Designing a nanobody against a Streptomyces phosphopantetheine-binding protein

Serine 36 is the residue to look at first on this target, a phosphopantetheine-binding protein from Streptomyces. In this family, a conserved serine of this kind carries the phosphopantetheine arm. Here S36 sits beside D35 at the start of a helix whose L37, V40 and L44 offer a greasy face. A nearby loop, L54 to E60, adds L57, T58 and P59 among the acids D55, D56 and E60. The site is therefore an oily strip edged with negative charge.

Target sequence: MTSSMELITNALTETFGHEVEGIAPDRTLQDLELDSLASVEMALMLQEQTGIPLDDLTPETTIGELADRIDAARAGGAVVASVDRSA

The binder is a nanobody. Numbering is sequential along each chain, so it does not follow an antibody scheme.

Starting nanobody, the first parent sequence: QVQLQESGGGLVQAGDSLRLSCAASGRTGGIDAMGWFRQAPGKEREFVAGIYWSGGTTHYADFVKGRFTISRDNVKNTVYLQMNSLKPEDTAVYYCAAVEEIPRDGKPHWKFYWGQGTQVTVSS

Folding the sequences together gives this model.
């Protein structure tokens, strides 16, 4: 069972080249140098993995906040593998 | 709200070219960037190319390898994807995306918009 923090950490290291040591819940998208296009790419990647749509982001959104959003939606039973391409 | 309309998809043979268009309408004054994603059958949607509205800086996925070019027409609020040297592996639904930057509570917020997609099929 992969935690939301672990999913986000993997996306940041694999796609955006960040070091694991630089990723923590209090880091913002701005701290990680994610601009608007990079943030869309990350949000889509996480949506494909979790089924949870992530939009309405800001440069000040933290990694912990993203994890909390995913966790809250997963607790409500919203994770679906095919959430999927209907957008 | 921003509405996006893709066009230009179709069936072509390997080696052919296609040009996709995506027209933005509605509240377009806040568009910060536009781009293209694609989804092949049985695969996750992946980034293809993007262009920032200010300055026109472009960004491409590694698999593009110079075969695709993104451009824009600021007067028509339209972005284009010129796809050259098409391969069967490029077969996918191509989705236009836009990022709106909205000032809210004195801070920028990024809102994402998606088109309905246009099918590109490349036969060998």
């Amino acid at each position: 069972m992969t935690s939301s923090m672990e999913l986000i950490t993997n996306a940041l290291t694999e796609t955006f080249g960040h070091e694991v040591e630089g990723i923590a819940p209090d880091r913002t998208l701005q701290d990680l140098e994610l601009d608007s296009l990079a943030s869309v790419e990350m949000a889509l990647m996480l949506q494909e993995q979790t089924g949870i749509p992530l939009d309405d982001l800001t440069p000040e959104t933290t990694i912990g906040e993203l994890a909390d959003r995913i966790d809250a939606a997963r607790a409500g039973g919203a994770v679906v593998a095919s959430v999927d391409r209907s957008a | 709200q921003v509405q996006l309309q893709e066009s230009g998809g179709g069936l072509v043979q390997a080696g052919d070219s296609l040009r996709l268009s995506c027209a933005a309408s509605g509240r377009t004054g806040g568009i910060d960037a536009m781009g293209w994603f694609r989804q092949a059958p049985g695969k996750e949607r992946e980034f293809v190319a993007g262009i920032y509205w200010s300055g026109g800086t472009t960004h491409y996925a590694d698999f593009v390898k110079g075969r695709f070019t993104i451009s824009r027409d600021n007067v028509k609020n339209t972005v284009y994807l010129q796809m050259n040297s098409l391969k069967p592996e490029d077969t996918a639904v191509y989705y236009c995306a836009a990022v709106e930057e909205i000032p809210r509570d004195g801070k920028p917020h990024w809102k994402f918009y998606w088109g309905q997609g246009t099918q590109v099929t490349v036969s060998s």

In the starting model, binder D32 (first binding loop, CDR1) hydrogen-bonds to target S36, and binder Y52 (CDR2) hydrogen-bonds to target D35. The long third loop, CDR3, does most of the work: W110 and F112 cover the oily strip, while R104 and K107 form salt bridges with D56 and E60. The structures are computed, and the direction of each binding change is likewise a prediction that no measurement has confirmed.

The first mutant carries three CDR3 mutations: K to H at position 107, P to L at position 108 and K to V at position 111. Next to the parent sequence, it is predicted to bind the target better. K107 gives up its salt bridge with E60, and H107 only grazes T58 and E60. L108 touches L57, T58 and P59 lightly, where P108 packed against P59. V111 stays at the fringe, near D55 and D56. F112 gains a backbone hydrogen bond with D55, while W110 loses one with D56. This mixed balance does not explain the gain, and the three mutations are not separated. All three carry forward.

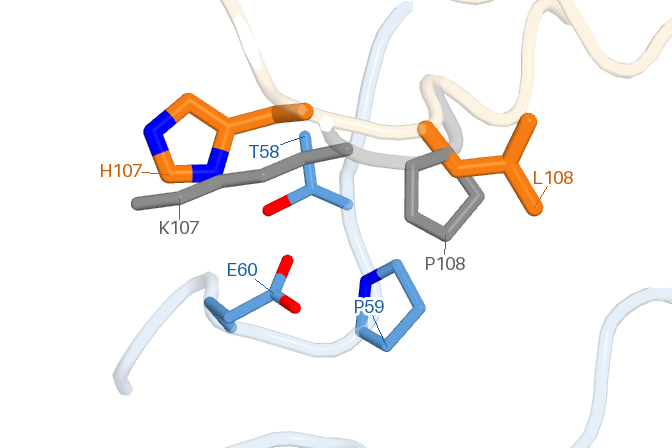
K107H and P108L beside target residues T58, P59 and E60, with old side chains gray, new ones orange and target residues blue. Each close-up shows one of several predicted models, with close polar atoms joined by dashes; the description keeps to bonds found in a majority of the models.

Change: V to T at position 99 and H to Y at position 109, both in CDR3. Predicted effect on the binder's hold on the target: looser. T99 hydrogen-bonds to S36 and packs on S36 and L37, but V99's contact with V40 goes. Y109 still packs on T58 without the hydrogen bond H109 made to D56. The R104 salt bridge with D56 also disappears, as do F112's backbone bond with D55 and its contact with A43. Losing polar ties to the acidic loop probably outweighs the new one to S36. The parent sequence stands.

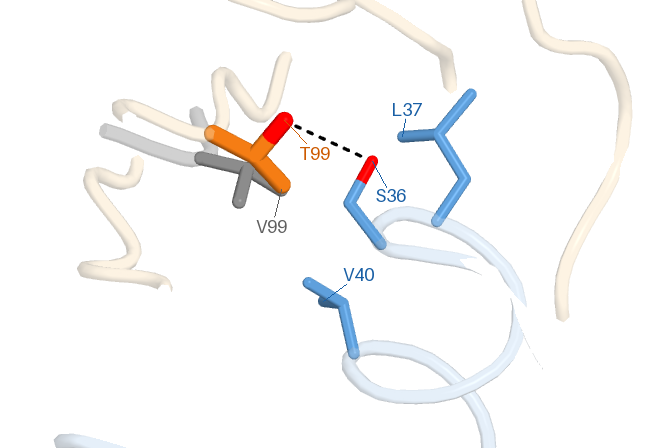
V99T beside target residues S36, L37 and V40.

In the next mutant, A to Y at position 97 and V to L at position 99 appear, by prediction, to compromise binding. Both residues are in CDR3. A97 had no steady target contact, whereas Y97 packs on L37 and V40; L99 keeps V99's contacts with S36 and V40. Around them, F37 loses V40, R45 loses L44 and F112 loses S39, though W110 picks up L57. The added bulk may be crowding neighbors that already fit. The parent sequence is kept.

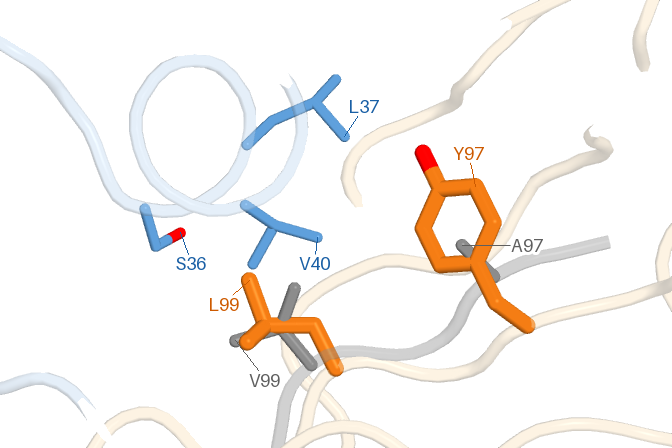
A97Y and V99L beside target residues S36, L37 and V40.

With W to Y at position 110 and F to Y at position 112, modelled engagement of the target wanes. Y110 keeps much of W110's footprint, including the backbone bond with L57, but loses D35. Y112 retains only V40, where F112 reached S39, V40, A43, L54, D55 and L57 and held D55 through its backbone. A likely reason is that tyrosine's hydroxyl suits this oily pocket poorly. The pair was changed together, so the blame cannot be divided, and neither mutation is carried forward.

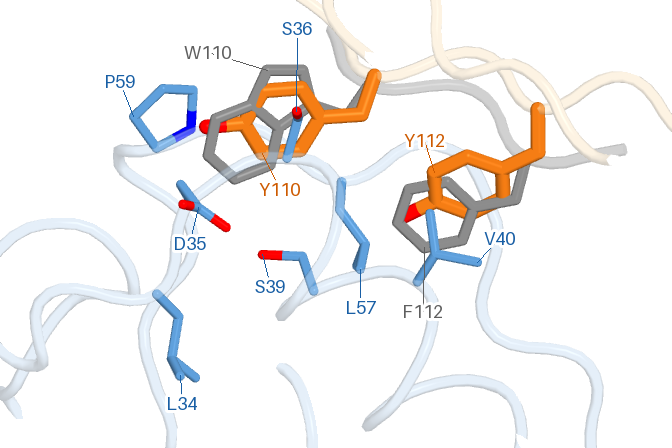
W110Y and F112Y beside target residues including S36, S39, V40 and L57.

Next come H to K at position 107 and W to V at position 110, and against the parent sequence this mutant is expected to bind far weaker. H107 only grazed T58 and E60, while W110 spanned D35, S36, S39, T58 and P59. The model cannot place the mutant reliably, so there are no new contacts to read. Lysine was already present at 107 in the starting nanobody, which makes the loss of tryptophan's broad aromatic surface the likelier cause, though not an isolated one. The parent sequence remains.

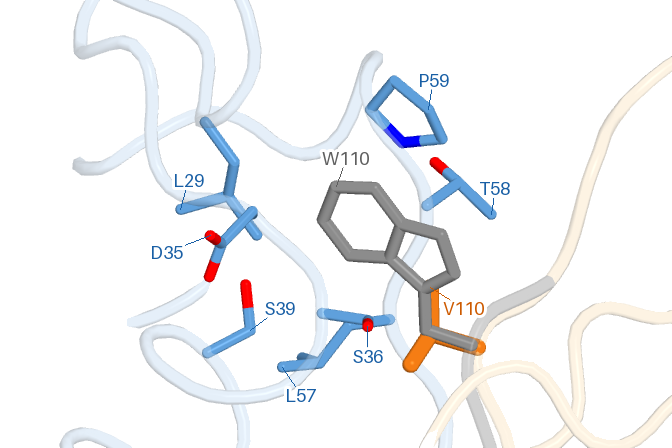
W110V beside target residues including D35, S36, L57, T58 and P59.

Next to the parent sequence, the mutant with D to R at position 32 and Y to I at position 52 is predicted to bind the target far worse. D32 hydrogen-bonded to S36; Y52 hydrogen-bonded to D35 and packed on D35 and L37. No trustworthy placement emerges for either replacement. Both mutations remove a polar partner, and arginine is also much larger than aspartate, which may be too much for the space around S36. The two effects are not separated, and the parent sequence is unchanged.

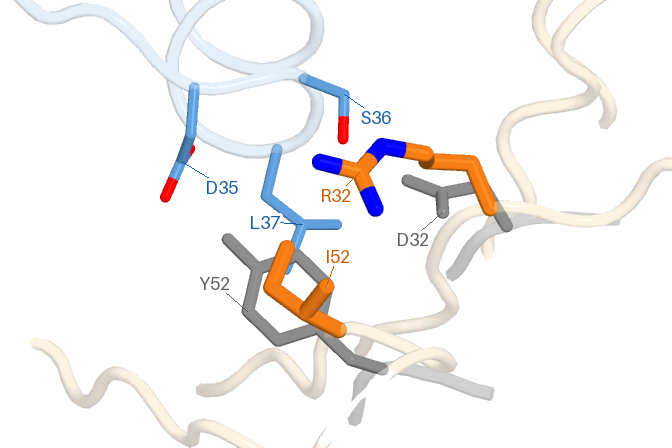
D32R and Y52I beside target residues D35, S36 and L37.

Change: I to Y at position 51 in CDR2 and E to V at position 100 in CDR3. Predicted effect on the binder's hold on the target: tighter. The contacts say little about why. Residue 51 brushes L37 before and after, residue 100 has no steady contact either way, and V99 even loses V40. Removing E100's negative charge may help near so acidic a target, but that is only an inference. Both mutations join the parent sequence.

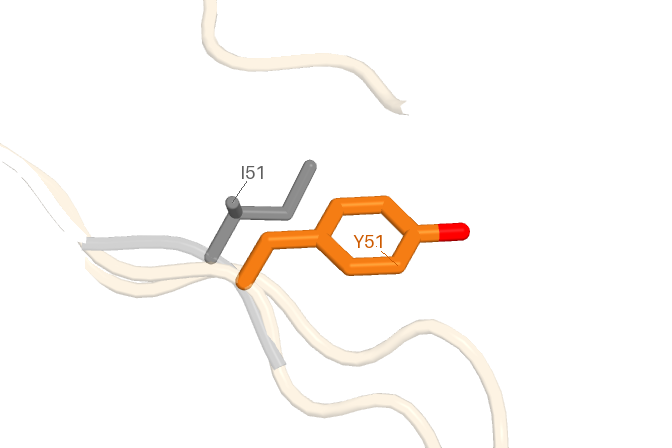
I51Y, with no target residue close enough to be drawn.

The mutant with Y to F at position 51 and F to L at position 112 appears, by prediction, to compromise binding severely. F51 brushes L37 just as Y51 did. L112 keeps the backbone bond with D55, but its packing shrinks to V40, and F37 and W114 both let go of V40. Leucine is oily but smaller than phenylalanine and lacks its flat ring, so it probably fills the pocket less well. The parent sequence keeps Y51 and F112.

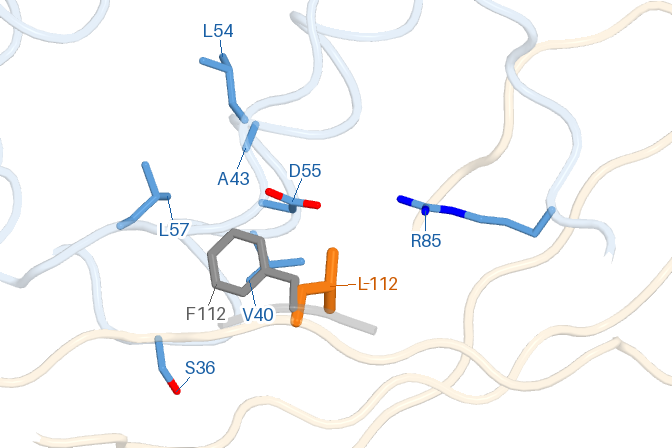
F112L beside target residues including V40, A43, L54 and L57.

With A to S at position 33 in CDR1 and Y to L at position 52 in CDR2, modelled engagement of the target intensifies. S33 keeps A33's packing on L37 and adds a hydrogen bond to S36. L52 still packs on D35 but gives up Y52's hydrogen bond there and its contact with L37. Elsewhere D32 now packs on S36, V99 on V40 and F112 on D56. A small polar side chain facing S36 is a plausible source of the gain, although the two mutations arrive together. Both are carried forward.

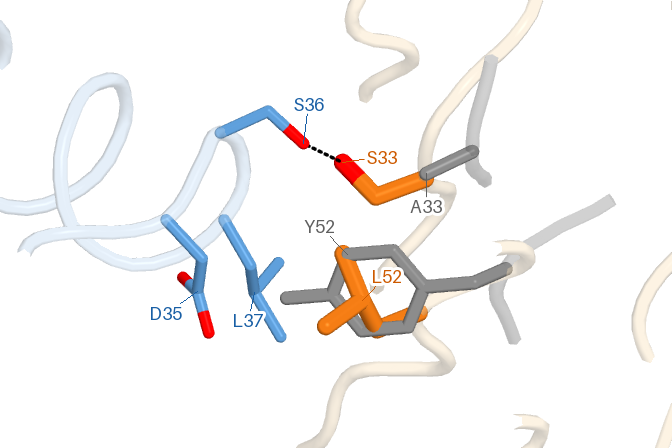
A33S and Y52L beside target residues D35, S36 and L37.

V to T at position 99 and H to Y at position 109 now return on the improved parent sequence, and by prediction mutant and parent bind about the same. T99 keeps S36 but loses V40. Y109 packs on T58 as H109 did, and L108's backbone gains a hydrogen bond to T58. In this parent H109 no longer bonds to D56, so tyrosine has less to lose than before, which may explain the milder result. The parent sequence stays.

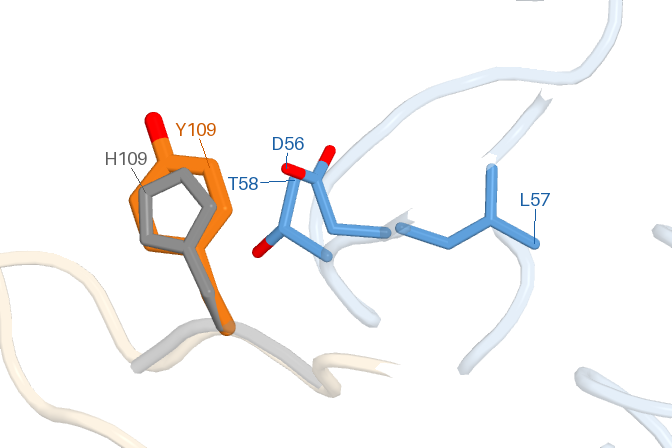
H109Y beside target residues D56, L57 and T58.

Next to the parent sequence, a mutant with the same two mutations plus G to S at position 55 in CDR2 is predicted to bind about equally well. Residue 55 has no steady target contact as glycine or as serine, and the other contacts shift as they did without it. Serine here therefore seems to add little in either direction. Nothing is carried forward.

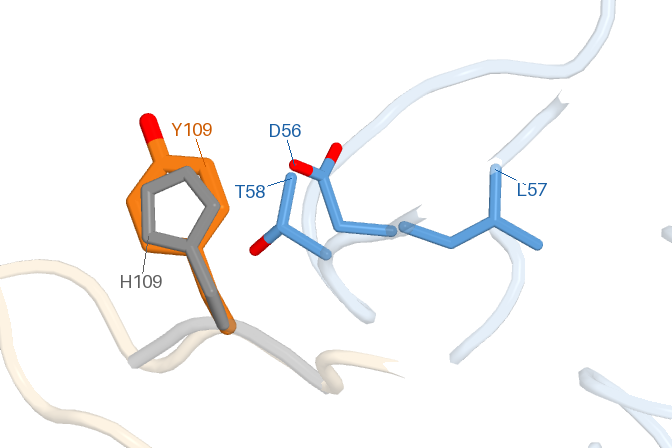
H109Y, in the mutant that also carries G55S, beside target residues D56, L57 and T58.

Change: S to D at position 33 and L to P at position 108. Predicted effect on the binder's hold on the target: much looser. S33 hydrogen-bonded to S36 and packed on L37, while L108 only skimmed T58 and P59. The modelled pose is too uncertain to give new contacts. Proline was tolerated at 108 in the starting nanobody, so suspicion falls on D33, whose negative charge would sit near D35. That remains an inference, and the parent sequence holds.

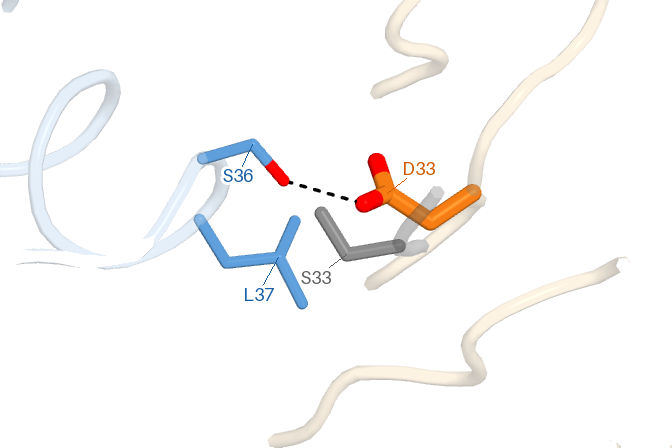
S33D beside target residues S36 and L37.

Three mutations, S to T at position 33, G to A at position 50 and F to A at position 112, together appear by prediction to compromise binding badly. S33 held S36 and L37, G50 grazed L37, and F112 covered S39, V40, A43, L54, D55, D56 and L57. No dependable pose results. Alanine leaves most of phenylalanine's volume empty, a probable contributor, but the other two mutations cannot be cleared. None is kept.

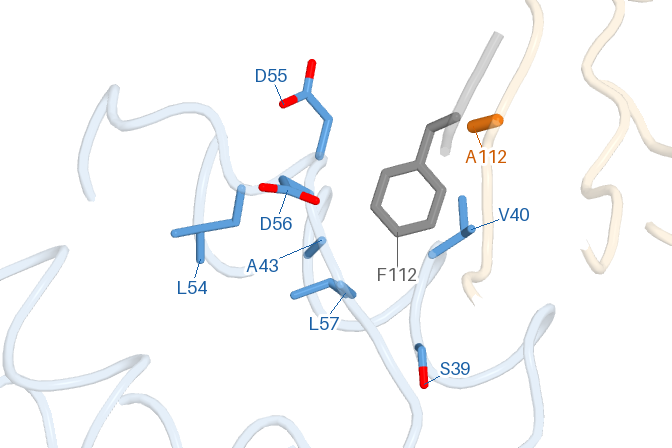
F112A beside target residues including V40, A43, L54 and L57.

With G to A at position 50 and F to L at position 112, engagement of the target is predicted to wane drastically. The parent's G50 lightly touches L37, and its F112 fills the oily pocket and bonds to D55 through its backbone. Again the placement is unreliable, so what replaces those contacts is unknown. Leucine's smaller, non-aromatic side chain may explain part of the loss; alanine at 50 may add to it. The parent sequence is retained.

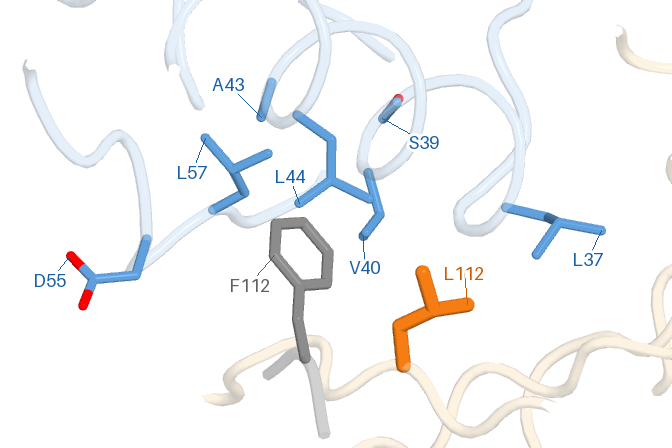
F112L beside target residues including V40, A43, L44 and L57.

The next mutant combines D to R at position 32, W to V at position 110 and F to Y at position 112, and against the parent sequence it is expected to bind far weaker. D32 held S36, W110 ran from D35 to P59, and F112 filled the pocket around V40 and L57. The model offers no confident view of their replacements. Three major contact residues change at once, so a heavy loss is unsurprising, but its shares cannot be assigned. The parent sequence stands.

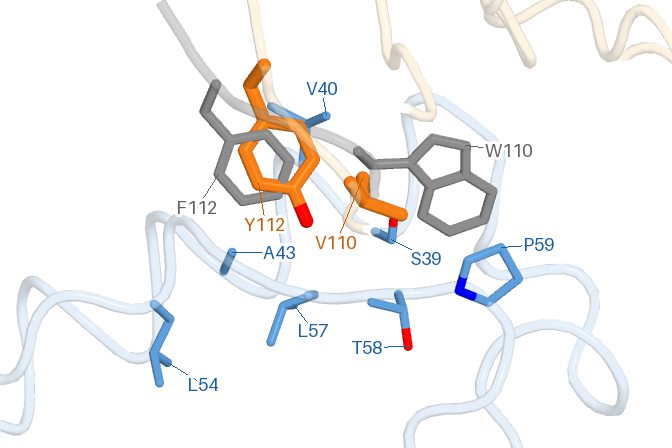
W110V and F112Y beside target residues including V40, L54, L57 and P59.

Next to the parent sequence, the mutant with L to I at position 108 and F to Q at position 112 is predicted to bind the target worse. I108 still makes only light contacts, now with L57, T58, P59 and E60. Q112 keeps V40 alone and loses the backbone bond with D55. F37 and V99 gain L37, and W110 gains L29, while R45 loses L44 and V111 loses D56. A polar amide in an oily pocket is the probable weakness. Neither mutation is adopted.

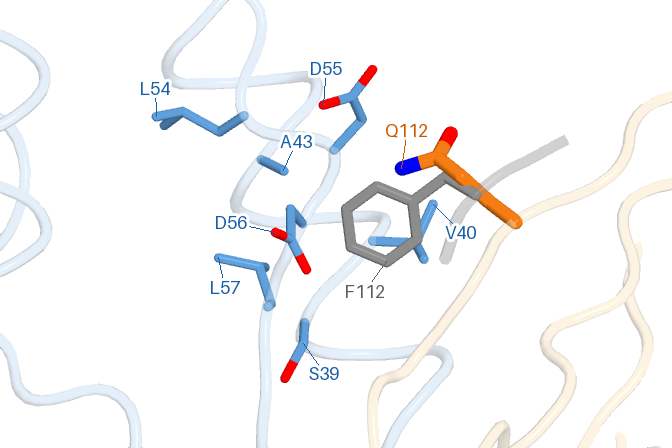
F112Q beside target residues including V40, A43, L54 and L57.

The best design is thus the parent sequence reached with A33S and Y52L, which also carries I51Y, E100V, K107H, P108L and K111V. It is predicted to bind far better than the starting nanobody, though its modelled interface earns only moderate confidence.

Best nanobody: QVQLQESGGGLVQAGDSLRLSCAASGRTGGIDSMGWFRQAPGKEREFVAGYLWSGGTTHYADFVKGRFTISRDNVKNTVYLQMNSLKPEDTAVYYCAAVVEIPRDGHLHWVFYWGQGTQVTVSS

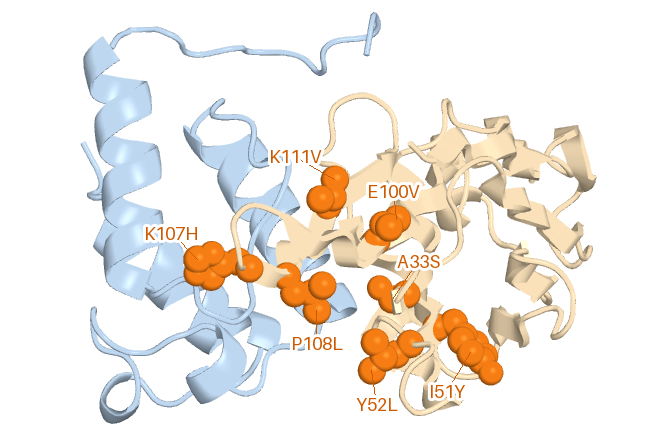
The whole complex, target pale blue and nanobody pale orange, with side chains that differ from the start shown as orange spheres.

What the predictions favor is a large aromatic anchor on the oily strip. Position 112 wants phenylalanine: tyrosine, leucine, alanine and glutamine all came with losses, though always beside other mutations. Position 110 wants tryptophan, since tyrosine and valine also fared worse in company. Around S36, the predictions favor small polar side chains: aspartate at 32 and serine at 33. Arginine at 32, and aspartate or threonine at 33, appear only in mutants that lost heavily. Position 52 accepts leucine, so a hydrogen bond to D35 is not essential there. Valine suits position 99, where threonine ranged from harmful to neutral and leucine came with a loss. Position 109 takes histidine or, in the improved background, tyrosine. Keep glycine at 50, with the caution that alanine was tried only alongside changes at 112. Toward the acidic loop, R104 keeps its salt bridge with D56, yet replacing the lysines at 107 and 111 accompanied a gain, so more positive charge is not automatically better. Above all, avoid shrinking or polarizing the aromatic pair, and avoid crowding S36.